# Tuning a helical minibinder against a MarR family regulator

The starting design was a 72-residue minibinder that laid two helices against a largely helical surface of its target, a DNA-binding MarR family transcriptional regulator from Actinomycetes.

Target sequence: MESEGDPVDRLIAAWERELPAVLYPTSELTKRIMLLSGELNEATRLVLRDLGLTTAEFDVIVTLRRSGAPYRQKPSDLSRSLLLSSGGTSNVTNQLVRRGLVVREPDPDDGRGTQIRLTDEGVALAEKAVAASAAAHDELWTDVPPETLKAAAEALRALSTPGRQATRPRHTQSRS

Starting design: MTLRQMRRFLERLARMIAEAQDELKNNPSESPAIRAQKRNELSFLIDVYKELLAMYREKKARVEATGGSPDQ

Backbone model:
Amino acid sequence: MESEGDPVDRLIAAWERELPAVLYPTSELTKRIMLLSGELNEATRLVLRDLGLTTAEFDVIVTLRRSGAPYRQKPSDLSRSLLLSSGGTSNVTNQLVRRGLVVREPDPDDGRGTQIRLTDEGVALAEKAVAASAAAHDELWTDVPPETLKAAAEALRALSTPGRQATRPRHTQSRS
Amino acid sequence: MTLRQMRRFLERLARMIAEAQDELKNNPSESPAIRAQKRNELSFLIDVYKELLAMYREKKARVEATGGSPDQ
């Protein structure tokens, strides 16, 4: 009999013994999503390290690349897309300017504002980084049957409820 | 999982834990909510690592008792 399971099964079993009240019918799903997300993020981080990019730099240049030519956005739009503070966005943008990957341009619709745009070098690096990250993510699934991947994606899509109330101004509950 | 697969997964988890620790150390001015989320994720990764390490030690003992190899 398979008494051990995998490490997530054992972690759940430990909570069943020590404090069962913290387990919900959804706890296994939540923990498995957390672990897989961490593995995907680590795969990206290793790629970015080899390319000399921080995660924050990667997020900015990928967001700009994805927005379409001319690969330009307001700092406020970047902050909102990346869930960064305005100060955090400014720091990363300064780093990217110093590296020649983005430039600041006057905003034609706001005489005092600026927009942030990828340089040609920024476009090239963003494309290289996205491709390498996507390949690294794909490799995580090498031994998983295609039908299992399709079923998992469909199930996760069903869990992505458009009407879910996620922005309530209450204290965030712990997740572990 | 084989012993080899477990060892590679342990190495991967160790890197993830080290990175999560570095993120908390290197970003002290992030919002309390983001920092709390990162601490919860780190704690979870450590718990998973401990369980996998225990599984690895148990399987390694069984494999060695039967003369097996890391691919079992």

All structures and binding effects described here were computed by a prediction model, not measured at the bench. Residues belong to the binder unless marked as the target's.

Helix 1 met a charged patch, pairing R12, R15 and E19 with target E39, E42 and R45, respectively. Helix 2 set F44, V48, L52 and M55 along a hydrophobic strip formed by target P7, L11, M34 and L35, while E51 and E58 paired with target R10. Each candidate was made from, and compared with, the best design so far: the incumbent.

## 1. Q5K+F9R+A54E

Q5 had no lasting contact, F9 lay against target L35 and E39, and A54 grazed target R10. The candidate ranked better and became the incumbent. K5, R9 and E54 formed salt bridges with target D143, E39 and R10, respectively, although E51 lost its own. Better charge matching probably helped, but no single change could be credited.

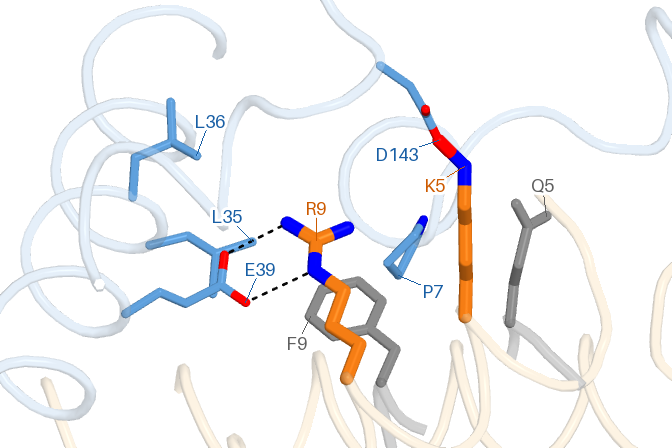
F9R and Q5K near target L35, E39 and D143, with old side chains gray, new ones orange and target residues blue. In every panel, a dashed line is a polar contact in that particular model; the text counts only contacts that most of the models share.

## 2. R9H+E51R+E58D

R9 was paired with target E39 and E58 with target R10, while E51 touched target P7, R10 and L11. The result was a large predicted loss, and the changes were dropped. The binder could not be placed reliably. Putting arginine beside target R10 may have introduced repulsion.

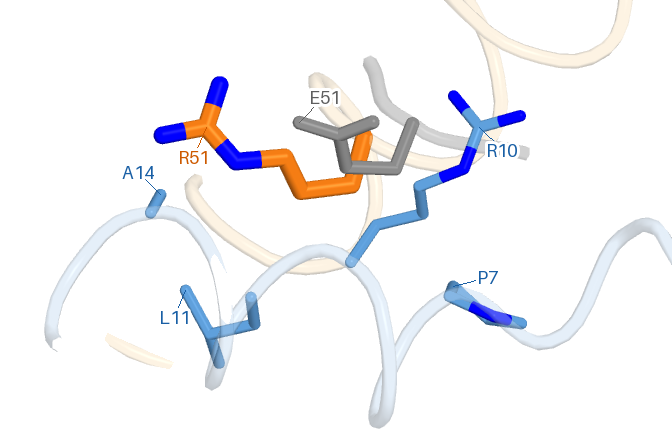
E51R beside target P7, R10 and L11.

## 3. R12K+E54M

R12 bridged to target E39 and leaned on target E42 and L140; E54 paired with target R10. Predicted affinity fell sharply, so the incumbent stayed. No dependable binding arrangement emerged. Lysine kept the charge but perhaps lacked arginine's reach and flat packing surface, though removing the acid at 54 could also have mattered.

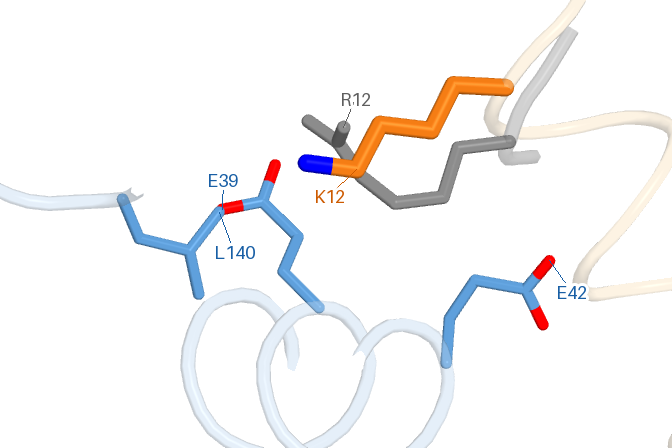
R12K among target E39, E42 and L140.

## 4. R9Y+E19R+E54A

R9 and E54 held salt bridges to target E39 and R10, and E19 rested on target R45. This candidate was predicted to bind worse and was set aside. Y9 hydrogen-bonded to target E39, A54 scarcely reached target R10, and E51 regained its bridge. R19 paired with target E42 but sat close to target R45. That like-charge pairing and the lost charge at 9 were plausible costs.

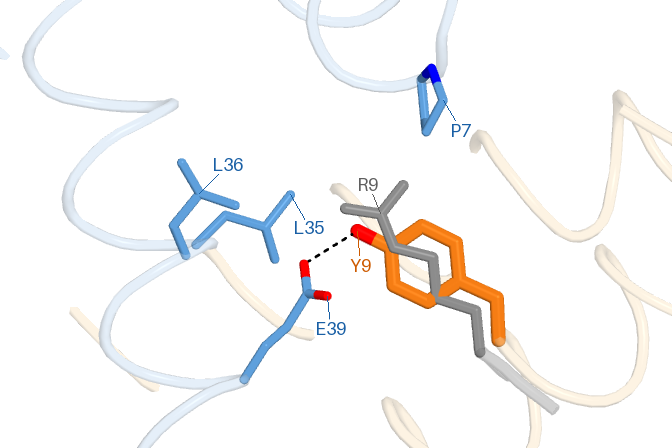
R9Y near target L35 and E39.

## 5. F44K

F44 nestled among target L11, K31, M34 and L35. The candidate ranked far worse and was discarded. Its position on the target was uncertain, but the likely cause was a charge placed in a hydrophobic pocket, beside the already positive target K31.

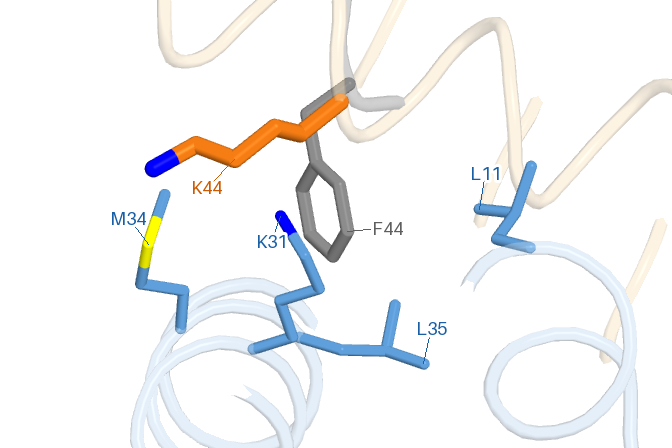
F44K laid onto the earlier design's pose, with target L11, K31, M34 and L35.

## 6. F44W

The same phenylalanine, against target L11, K31, M34 and L35, became tryptophan. Predicted affinity was about unchanged, and the incumbent remained. W44 reached target V8 and hydrogen-bonded to the backbone of target K31, but left target M34 and L35. These gains and losses apparently cancelled.

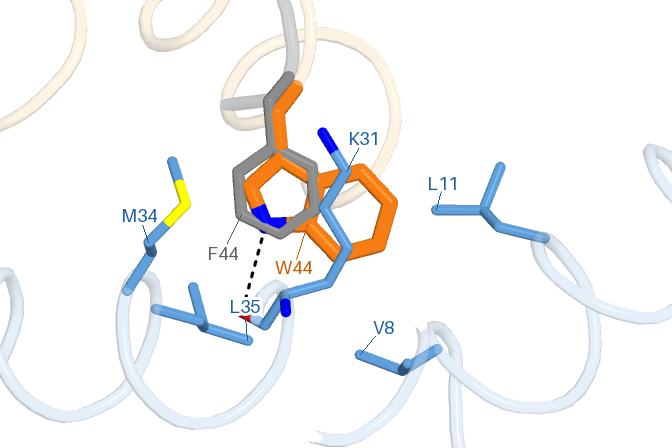
F44W among target V8, L11, K31, M34 and L35.

## 7. E41Y+F44W

E41 had no regular partner, and F44 occupied the pocket around target L11 and M34. Together the changes gave a predicted gain and were kept. Y41 lay against target M34, and W44 now touched that methionine while also making its backbone hydrogen bond. E51 replaced E54 in the bridge to target R10. Since F44W alone had been neutral, Y41 appeared to make the difference, at least alongside W44, perhaps by covering more hydrophobic surface.

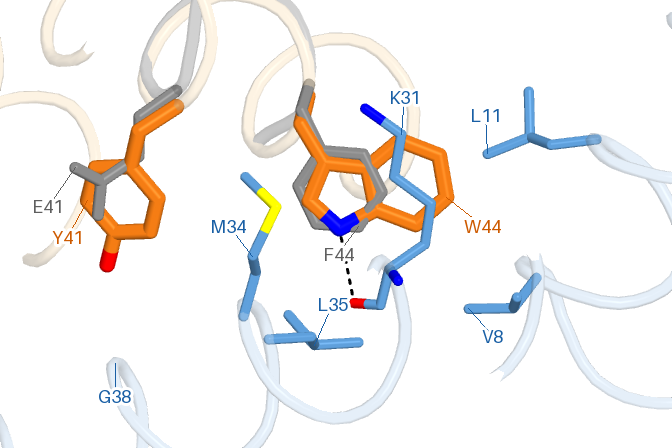
F44W and E41Y with target V8, L11, K31 and M34.

## 8. R15Y+L52M+M55W

R15 paired with target E42 and touched target L46. L52 and M55 both met target P7, with M55 also reaching target D6 and R10. The candidate was expected to be a much weaker binder and was rejected. With no trustworthy pose, the lost salt bridge and crowding around target P7 were only possible explanations.

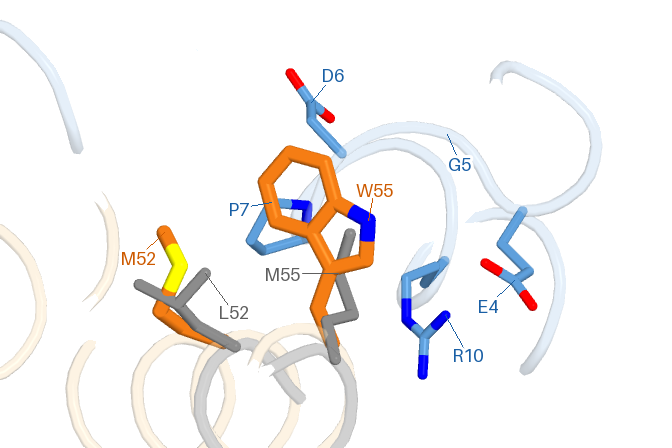
M55W and L52M near target D6, P7 and R10.

## 9. R12Q+M16K

R12 bridged to target E39, and M16 covered target G38, E39 and E42. A large predicted loss left the incumbent in place. The model found no convincing fit. Glutamine removed a charge, and lysine may have been poorly suited to lying over target G38 despite the acids nearby.

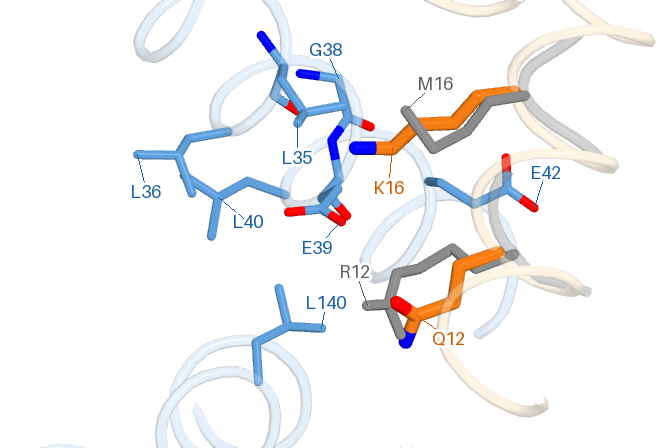
M16K and R12Q laid onto the earlier design's pose, with target G38, E39, E42 and L140.

## 10. R7L+E11G+E19H

R7 and E11 made no persistent target contact, while E19 rested on target R45. Predicted affinity rose, and all three changes were carried forward. H19 kept that packing and added a hydrogen bond to target R45, while L7 and G11 stayed off the interface. R62 lost its bridge to target E4. Histidine offered the most visible explanation, but was never tested alone.

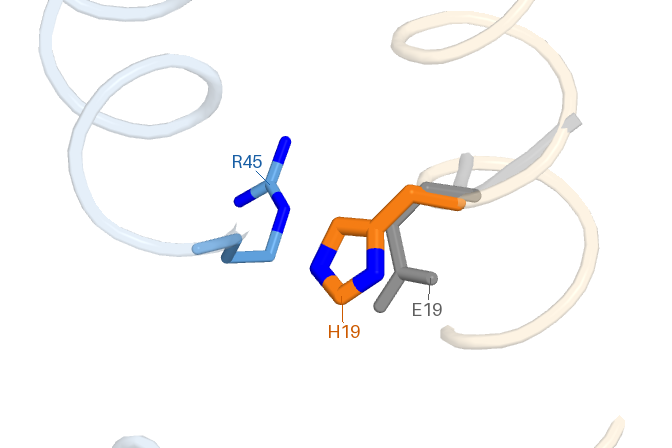
E19H beside target R45.

## 11. R9N+M16K+M55H

R9 paired with target E39, M16 lay over target G38, and M55 met target D6, P7 and R10. The candidate was predicted to bind far worse and was not kept. Its contacts could not be established. As in candidate 9, M16K was a suspect, but the other changes removed a charge and a hydrophobic side chain.

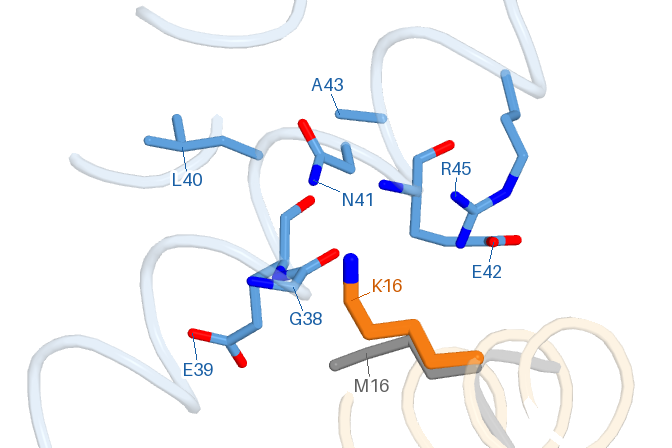
M16K laid onto the earlier design's pose, near target G38, E39 and E42.

## 12. R12M+Y41W+L52H

R12 engaged target E39 and L140, Y41 touched target M34, and L52 touched target P7. The candidate ranked worse, so the incumbent held. M12 packed against target E39 and E42 without a salt bridge, and H52 stayed on target P7. W41 spread onto target L35 and G38, but W44 lost its hydrogen bond and its contact with target M34. The added packing seemingly did not repay those losses.

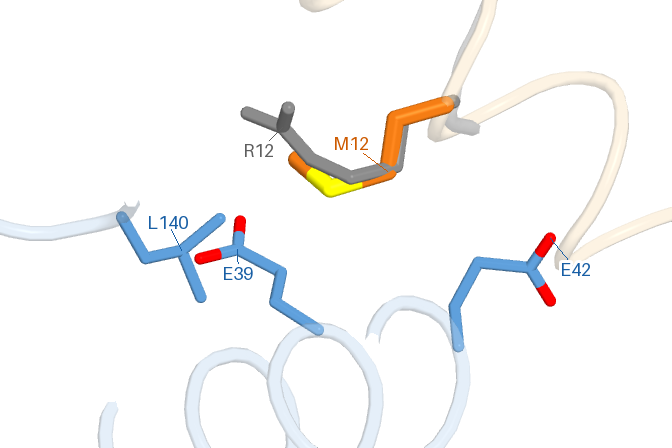
R12M with target E39, E42 and L140.

## 13. R9K+M55F+E58M

R9 and E58 bridged to target E39 and R10, and M55 sat against target D6, P7 and R10. Predicted affinity fell, and the changes were dropped. K9 preserved its bridge, but F55 shifted to target E4 and G5, and M58 found no stable partner. A looser hold around target P7 and R10 was the likely cost.

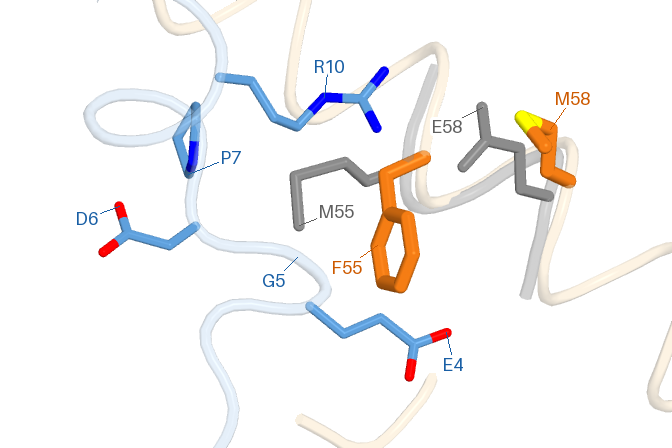
M55F and E58M near target E4, G5, P7 and R10.

## 14. R15S+M55E+E58W

R15 engaged target E42 and L46, M55 covered target P7 and its neighbours, and E58 paired with target R10. Expected to be a weaker binder, this candidate was passed over. S15 hydrogen-bonded to target E42 and R45, E55 bridged to target R10, and W58 touched target M1. These contacts probably failed to offset the loss of R15's bridge, H19's hydrogen bond and some packing around target P7.

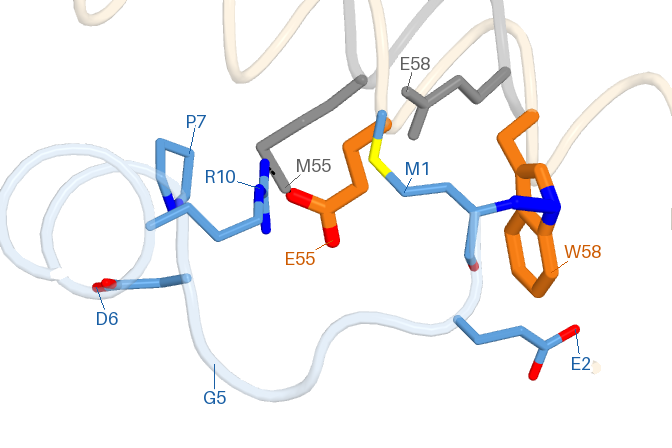
M55E and E58W near target M1, P7 and R10.

## 15. L45I

L45 only brushed target L35. The candidate was predicted to bind better and became the incumbent. I45 itself made no consistent target contact. Elsewhere, R12 and R15 settled against target E42 and Y41 against target G38, while R15 left target L46. The contacts did not clearly explain the gain, though the helices may have shifted subtly.

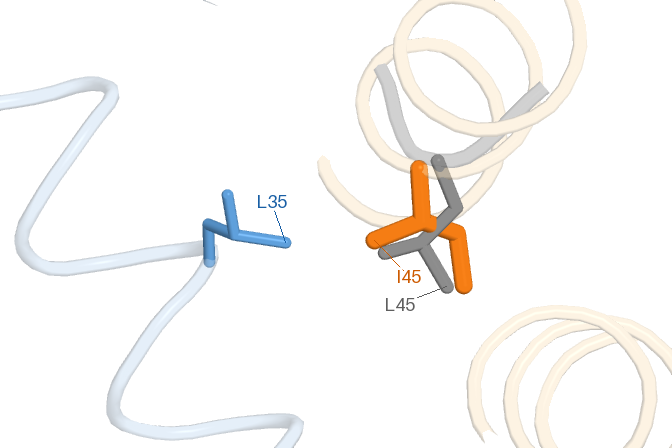
L45I beside target L35.

## The final design

Candidate 15 was the best overall, carrying Q5K+R7L+F9R+E11G+E19H+E41Y+F44W+L45I+A54E. It ranked far better than the start, and its interface was predicted with confidence.

Final sequence: MTLRKMLRRLGRLARMIAHAQDELKNNPSESPAIRAQKRNYLSWIIDVYKELLEMYREKKARVEATGGSPDQ

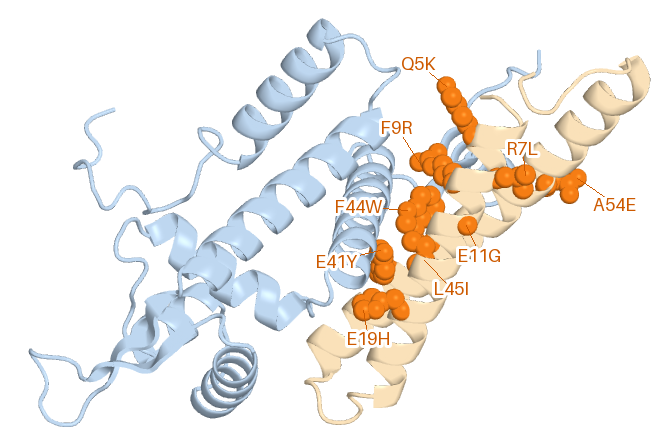
The final complex, with the target pale blue, the binder pale orange and side chains that differ from the start as orange spheres.

## What this target wants from a binder

On helix 1, the predictions favored positive side chains facing the target's acids: K5 for target D143, R9 and R12 for target E39, and R15 for target E42. These were accompanied by nonpolar M16 over target G38 and a hydrogen-bonding H19 beside target R45.

On helix 2, they favored an aromatic residue at 44 in the pocket around target L11 and M34, with tyrosine at 41 alongside tryptophan, and isoleucine over leucine at 45. Moderately sized hydrophobic residues at 48, 52 and 55 covered target P7, and glutamates at 51 and 58 held target R10.

The clearest thing to avoid was lysine at 44. The predictions also disfavored lysine at 16, replacing R12 or R15, positive charge beside target R10 or R45, and bulky or polar residues at 55, although those changes were only tried in combination with others.